# Shaping a nanobody against an SGNH/GDSL hydrolase

The target was an SGNH/GDSL hydrolase family protein from *Mucilaginibacter antarcticus*.

Target sequence: MDPAPSVPIGVKETSTIVILGSSTAQGFGASSPDSSWAKKLEVFMNKKSKSNFVNLAYGGFTTYHVLPSGCTAPEKIQPDTARNITKALSYKPTLVIISLPNNDVANNYTNKEIVENFGKLTHILDSSKIQYIVFSTQPRDFTTLEQRRQITTLNDTLKAVYGYHFNDFLAALSDTDYFIKPEVAYGDAVHINNAGHTIIFNAISKHALLTNSCKCSVSN

Starting nanobody: EVQLLESGGGLVQPGGSLRLSCAASGRIDSKYAIAWFRQAPGKERELVSEIAVRGRINYADSVKGRFTISRDNSKNTLYLQMNSLKPEDTAVYYCNATDADSPDAISYWGQGTLVTVSS

The predicted pose of the binder on its target:
């Protein structure tokens, strides 16, 4: 028997949306800021209602970088107090988007510790009654099959854990043997181009938490 | 650690040809994605052509059929043959090598070589 679902609260008029993420969420690989998925989403949401976007994404970020201020992290990585979940909460967001964990895999973190870090983030958001969406990530052209496959197994785990909170686009960006599709490749073995950003935007713009929210809050 | 040096840029008339070279000071083997990028004034840097990690060659749509990427491993050099040049091809061209396995995706960039297509 399924547990009673928590009531999904969609985006209301005059929302504040905060993005935690890494280089792709920052706009890397797009030919201009307007071609990035995050900017496309901002424009899209503002056609429907006033939406305030705060993009805290920063290149190279792992899940450890966005943990709460003061959390213990391995080695030389500390939560970034200007761009972590503690900072995100200071904006009193109505929605938090979490767009990671490509760099976690590149740092050889295990799927277990990565998922634990997502759990720390989402526990805080649940406790604060703040809606969130967890993004999948893009493939990466690691030289070993094991690391390329890890992106997919991590995606499958996050999808299973987060259900309707999850925004899935990995398969649409992936080629045989888990490489980046050539038509979406930026060319640096890591990032996606305009076409890849558009695929991510199309996935998030159709997400139930953005499209099927309360219709009664929309007034002419 | 890799140092990249582009050469072969210059002024050329529409319809003309240039061959760009990128000499590498360090070994570039199959673990690197290698590529040519370009940046026109006021625009973001964009991919022109790449040799991906698994050896697949890709071209931007705007240059397909006109540009050819190649490499000479014995000389540790990457090339871009540019034919049927158009004014829209005017840009600084950069050579890039990226180690996909490094945690920060360590990229090596050359200093760039200017290509101007003008009558």
């Amino acid at each position: 028997m399924d547990p009673a679902p928590s009531v999904p609260i969609g985006v209301k008029e005059t929302s504040t949306i905060v993005i935690l993420g890494s280089s792709t969420a920052q706009g890397f690989g797009a030919s201009s800021p307007d071609s990035s998925w995050a900017k496309k989403l901002e424009v899209f949401m503002n056609k429907k209602s006033k939406s305030n976007f705060v993009n805290l994404a920063y290149g190279g970020f792992t899940t450890y970088h966005v943990l709460p201020s003061g959390c213990t992290a391995p080695e030389k990585i500390q939560p970034d107090t200007a761009r972590n979940i503690t900072k995100a909460l200071s904006y009193k967001p109505t929605l938090v988007i979490i767009s990671l964990p490509n760099n976690d895999v590149a740092n050889n973190y295990t799927n277990k510790e990565i998922v634990e870090n997502f759990g720390k983030l989402t526990h805080i958001l649940d406790s604060s009654k703040i809606q969130y969406i967890v993004f999948s990530t893009q493939p990466r052209d690691f030289t070993t099959l094991e690391q390329r496959r890890q992106i997919t197994t991590l995606n499958d785990t996050l999808k299973a854990v987060y259900g309707y909170h999850f925004n899935d686009f990995l398969a649409a960006l992936s080629d045989t043997d888990y490489f980046i599709k050539p038509e979406v490749a930026y060319g640096d073995a890591v990032h996606i181009n305009n076409a890849g950003h558009t695929i991510i935007f199309n996935a998030i713009s159709k997400h139930a938490l953005l499209t099927n929210s309360c219709k009664c809050s929309v007034s002419n | 650690e890799v140092q990249l040096l582009e050469s072969g840029g210059g002024l050329v008339q529409p319809g003309g040809s240039l061959r760009l070279s990128c000499a590498a000071s360090g070994r570039i083997d199959s673990k690197y994605a290698i590529a040519w990028f370009r940046q026109a004034p006021g625009k973001e840097r964009e991919l022109v052509s790449e040799i991906a990690v698994r050896g697949r060659i890709n071209y931007a749509d705007s240059v397909k059929g006109r540009f050819t990427i190649s490499r000479d491993n014995s000389k540790n050099t990457l090339y871009l043959q540019m034919n049927s040049l158009k004014p829209e091809d005017t840009a600084v061209y950069y050579c890039n090598a990226t180690d996909a396995d490094s945690p920060d995706a360590i990229s090596y960039w050359g200093q760039g070589t200017l290509v101007t297509v003008s009558s």

The site consisted mostly of loops. The nanobody's CDR3 lay against target residues R140, T143, A106, N107, D188 and V190, while CDR2 reached the target's strand residues D175 and F179. The framework covered target S31, Y186 and G187. Numbering is sequential along each chain.

All structures and outcomes were computed rather than measured, with each effect judged by comparing predicted interfaces. Each design was built on the baseline, the best sequence up to that point.

## Design 1

K31S, R54N and D101G replaced residues that respectively grazed target T143, rested on target F179 and hydrogen-bonded to target T143. These changes made for a far worse predicted binder, with no reliable pose. Losing D101's bonds to both the side chain and backbone of that threonine was one plausible cause.

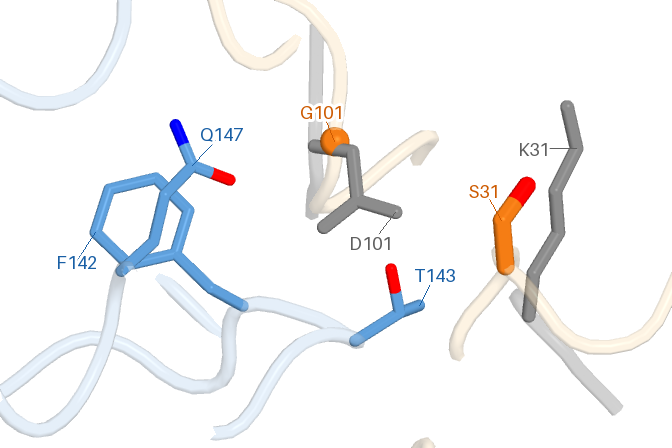
D101G and K31S near target F142, T143 and Q147, with old side chains gray, new ones orange and target residues blue. The close-ups each come from a single predicted structure, whose polar contacts are dashed; the text counts only contacts that most of the models share.

## Design 2

A35 lightly touched target G187, and the backbone of A100 hydrogen-bonded to target R140. The binder was modified through A35E and A100L, and its predicted affinity fell sharply. It could not be placed with confidence, perhaps because glutamate buried a charge or leucine crowded the target's loops.

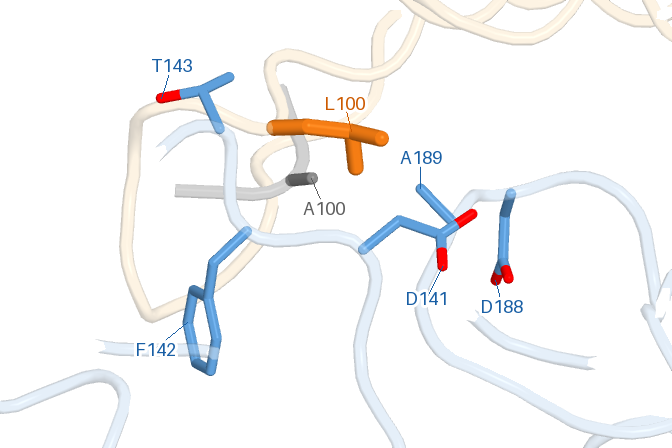
A100L, laid onto the baseline pose, near target D141, F142 and A189.

## Design 3

A52Y and I106E altered positions without steady contacts, while A100P altered the residue bonded to target R140. Predicted affinity turned out about unchanged, and the baseline stayed. Y52 met target P182 and A185, and P100 kept the backbone bond while adding target D141 and A189. The contacts did not explain why this extra packing brought no gain.

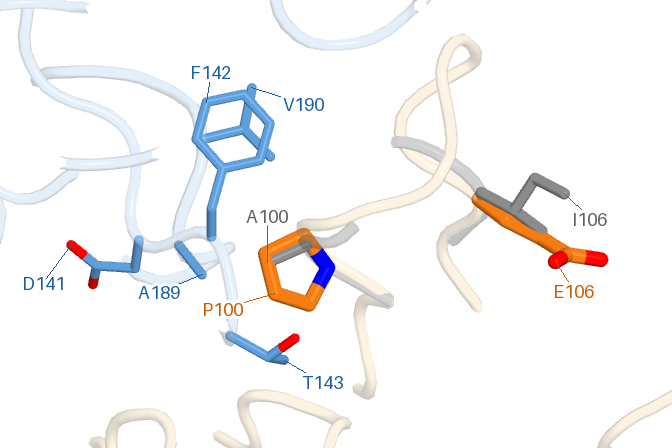
A100P and I106E with target D141, F142, A189 and V190.

## Design 4

A33D, R56F and P103M replaced an alanine grazing target A189, an arginine salt-bridged to target D175 and a proline against target A106 and N107. The variant's predicted affinity sank far below the baseline, and no dependable pose emerged. Phenylalanine could not supply the salt bridge, and methionine may have loosened CDR3.

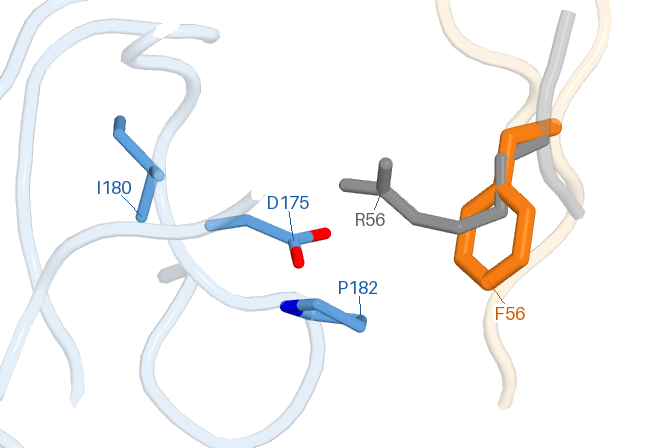
R56F, laid onto the baseline pose, near target D175, I180 and P182.

## Design 5

R54L changed the residue on target F179, and A100Y the one bonded to target R140. Together they made for a much worse predicted binder, whose position was uncertain. As in design 2, a large side chain at position 100 may have lacked room.

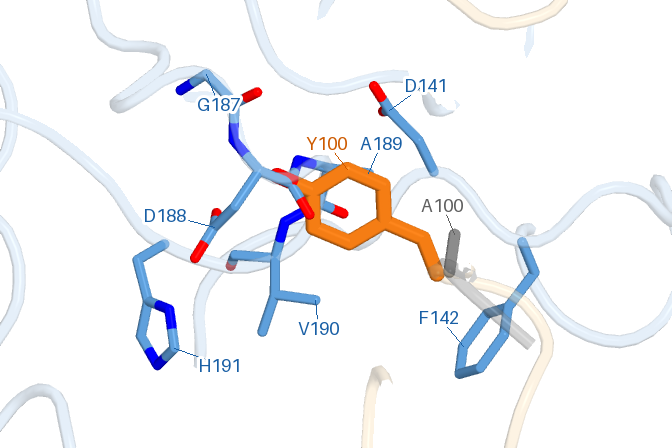
A100Y, laid onto the baseline pose, among target D141, F142, D188 and A189.

## Design 6

K31 skimmed target T143, the S102 backbone bonded to target R140, and P103 lay against target A106 and N107. Through K31R, S102N and P103M, modelled affinity fell steeply. No trustworthy pose remained, possibly because the adjacent changes reshaped CDR3.

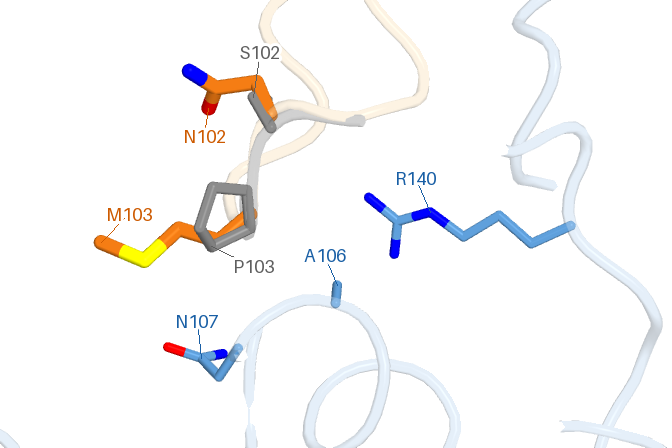
P103M and S102N beside target A106, N107 and R140.

## Design 7

A100L, D101T and P103L changed the CDR3 residues touching target R140, T143 and the A106–N107 pair, respectively. Predicted affinity turned out far lower, without a settled pose. Added bulk, altered hydrogen bonding and the loss of proline's rigidity could each have contributed.

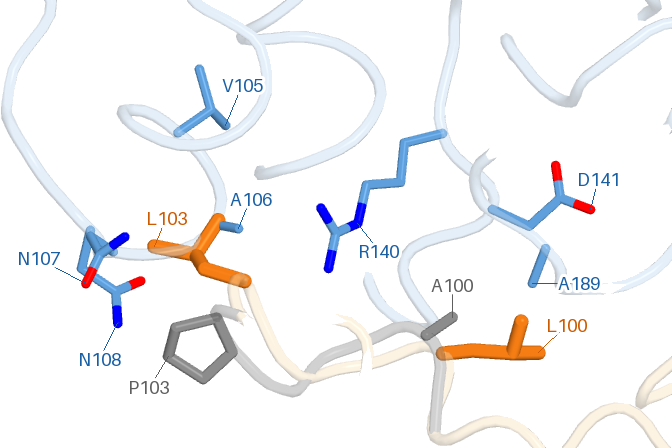
A100L and P103L, laid onto the baseline pose, near target A106, N107, R140 and D141.

## Design 8

E50D, V53M and R56Y replaced residues that grazed target A185 and G187, leaned on target T143 and paired with target D175. The variant's predicted affinity stayed roughly level with the baseline, which was retained. D50 packed against target G187, M53 against target D141 and A189, and Y56 against target P182. New packing may have offset the lost salt bridge.

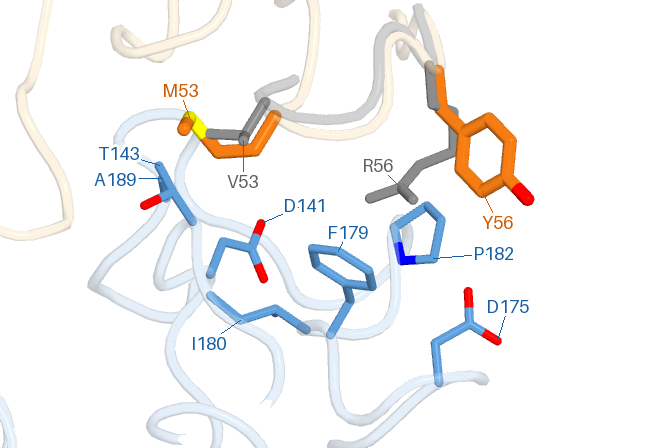
V53M and R56Y with target D141, D175, P182 and A189.

## Design 9

N58V changed a residue just reaching target P182, and T98Y one resting on target D188. The pair made for a far worse predicted binder that could not be reliably positioned. An aromatic ring may have been too large for the threonine's place.

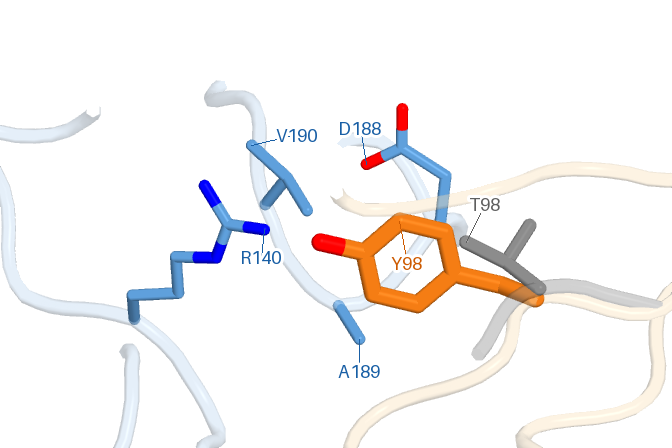
T98Y, laid onto the baseline pose, near target R140, D188, A189 and V190.

## Design 10

R54Y and T98L modified the binder where it met target F179 and D188, and its computed affinity fell heavily. The pose was unresolved. Together with design 9, this suggested that position 98 needed a small polar residue beside the target's aspartate, although neither design isolated it.

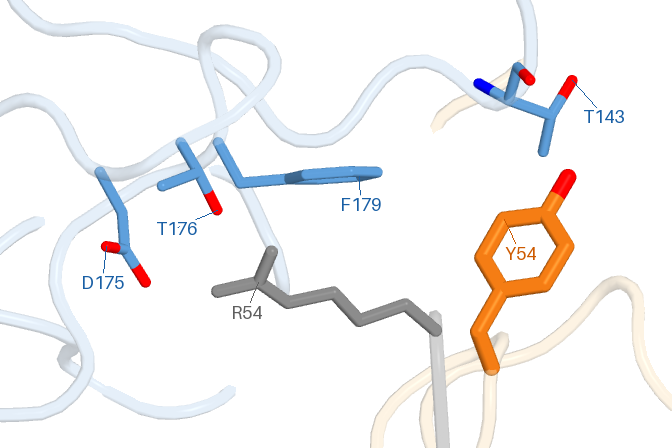
R54Y, laid onto the baseline pose, near target T143, D175, T176 and F179.

## Design 11

A52S, R54S and A100P changed a residue without steady contacts, one on target F179 and one bonded to target R140. Predicted affinity turned out higher, and all three changes entered the baseline.

S52 grazed target D141, S54 still met target F179, and P100 kept its backbone bond while packing against target D141 and A189. Proline's compact ring may have filled space and stiffened the loop. Since design 3 also carried it without a gain, the accompanying changes probably mattered.

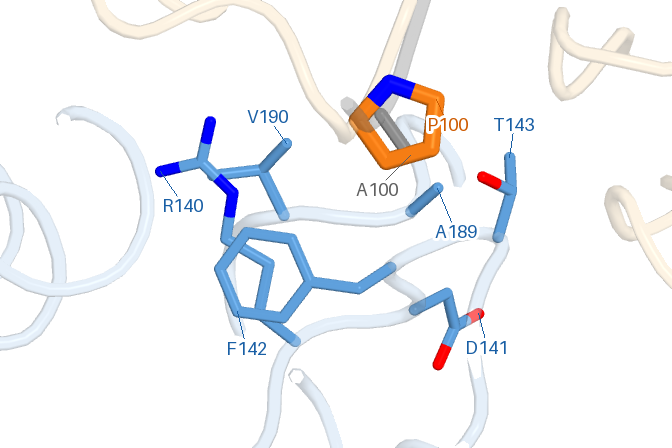
A100P among target R140, D141, F142 and A189.

## Design 12

I34V altered a residue with no steady target contact, and A105G one resting on target V190. The variant's predicted affinity rose above the baseline, and both changes were kept. G105 only brushed target R140, and binder A33 lost its packing on target A189. These contacts did not explain the gain, though glycine may have eased backbone strain.

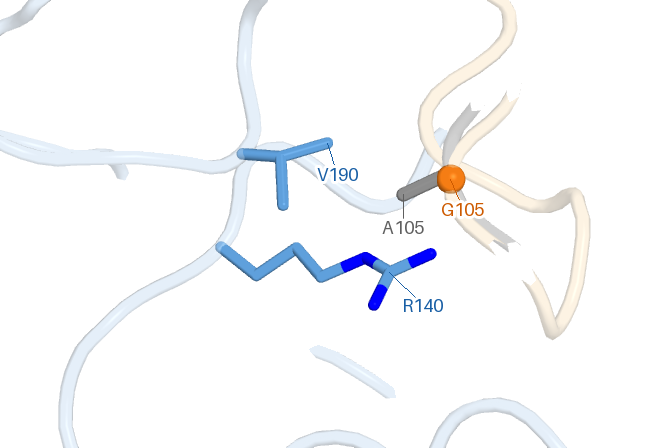
A105G near target R140 and V190.

## Design 13

N58Y and P103V replaced residues now lying against target P182 and N107, respectively. They made for a much worse predicted binder with no credible pose. Proline may have been holding CDR3 in shape, although crowding by tyrosine was also possible.

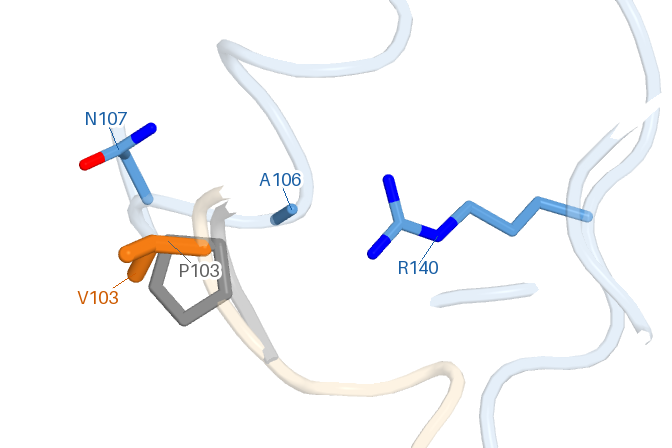
P103V beside target A106, N107 and R140.

## Design 14

E50 grazed target A185 and G187, while S52 and D104 had no steady contacts in this baseline. The binder was modified through E50H, S52Y and D104S, and its predicted affinity rose greatly. All three were carried forward.

H50 settled against target G187. Y52 packed against target D141 and F179 and hydrogen-bonded to the backbone of target I180, a setting suited to a ring with a polar tip. S104 made no steady contact. Removing two acidic side chains may also have eased repulsion from a site containing target D141 and D188.

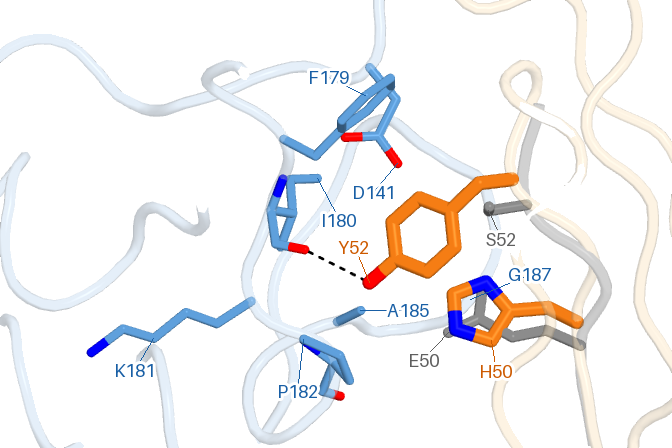
S52Y and E50H with target D141, F179, I180 and G187.

## Design 15

H50E, P100A and S107G changed the histidine on target G187, the proline touching target R140, D141, F142 and A189, and a serine grazing target D188. Predicted affinity turned out far lower.

E50 still met target G187, A100 kept only the backbone bond, and G107 had no steady partner. Although unchanged, Y52 lost its hold on target D141, F179 and I180. It had also missed them alongside E50 in design 3, suggesting that its placement depended on position 50.

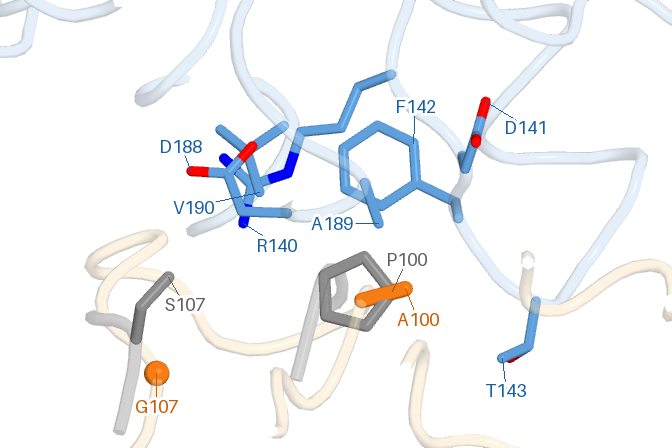
P100A and S107G with target R140, D141, F142, D188 and A189.

## Design 16

Y52W replaced the tyrosine engaging target D141, F179 and I180, and P103S the proline on target N107. The variant's predicted affinity sank far below the baseline. W52 hydrogen-bonded to target D141 and met target P182 instead, S103 made only glancing contacts, and binder N58 and P100 lost some packing. The larger ring or a looser CDR3 may have shifted the interface.

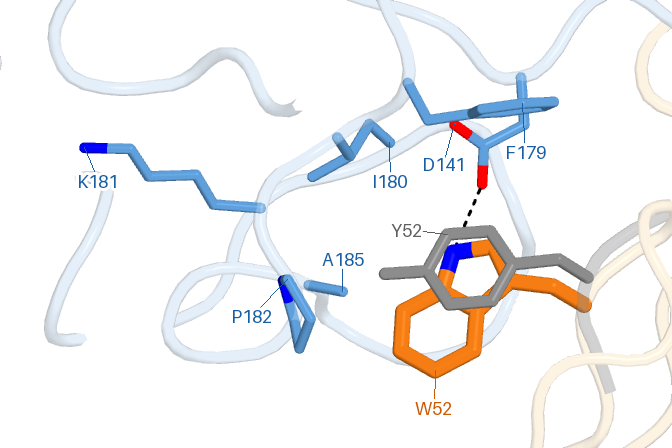
Y52W among target D141, F179, I180 and P182.

## Design 17

K31G, S102P and G105K replaced residues that grazed target T143, bonded to target R140, and skimmed target R140, V190 and H191. They made for a far worse predicted binder, with no clear placement. Proline may have distorted the bonding backbone, or lysine may not have fitted where glycine sat.

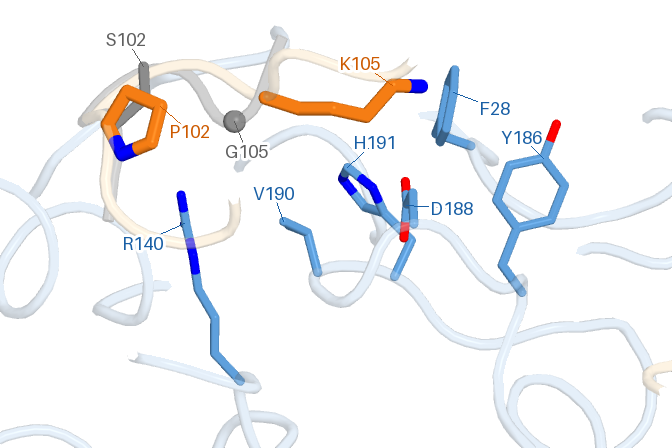
G105K and S102P near target R140, D188, V190 and H191.

## Design 18

Y52 engaged target D141, F179 and I180, and the S102 backbone bonded to target R140. With Y52S and S102L, modelled affinity fell sharply. L102 preserved the backbone bond, but S52 merely brushed target D141, and binder V53 lost target F179. Removing the tyrosine was the likelier cause, though it was not tested alone.

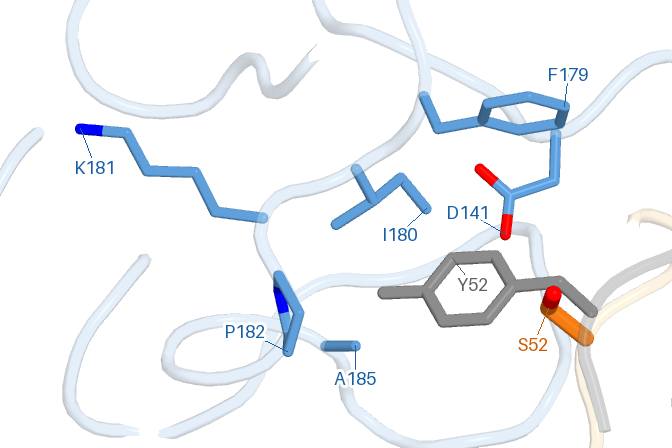
Y52S beside target D141, F179 and I180.

## What the target wants from a binder

Design 14 was the best overall, with a confidently modelled interface and predicted binding far better than at the start. It carried I34V, E50H, A52Y, R54S, A100P, D104S and A105G.

Final nanobody: EVQLLESGGGLVQPGGSLRLSCAASGRIDSKYAVAWFRQAPGKERELVSHIYVSGRINYADSVKGRFTISRDNSKNTLYLQMNSLKPEDTAVYYCNATDPDSPSGISYWGQGTLVTVSS

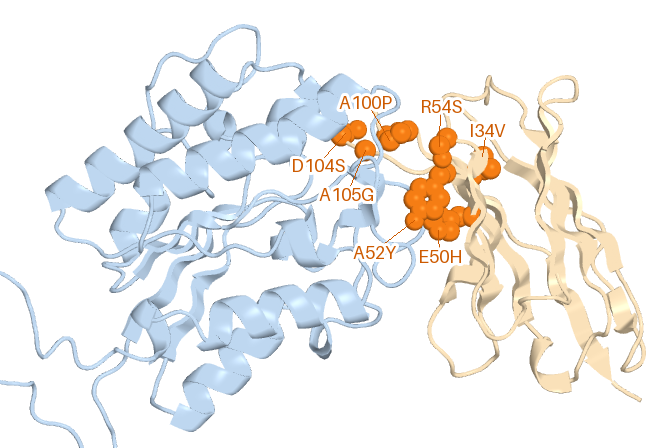
The final complex, with the target pale blue, the binder pale orange and side chains that differ from the start as orange spheres.

The predictions favored a compact CDR3, with T98 against target D188, P100 against target D141, F142 and A189, and P103 on target N107. Hydrogen bonds ran from D101 to target T143, and from the backbones of P100 and S102 to target R140.

In CDR2, they favored tyrosine at 52, reaching target F179 and I180, in combination with histidine at 50 and a small serine at 54. R56 paired with target D175, although design 8 suggested that this bridge was replaceable. Framework residues F37, L47 and W109 provided hydrophobic cover for target Y186 and G187.

Because changes always came in groups, individual preferences remained inferences. Within that limit, the predictions argued against bulky side chains at binder positions 98 and 100, against replacing D101, S102 or P103, and against exchanging a well-seated Y52 for serine or tryptophan.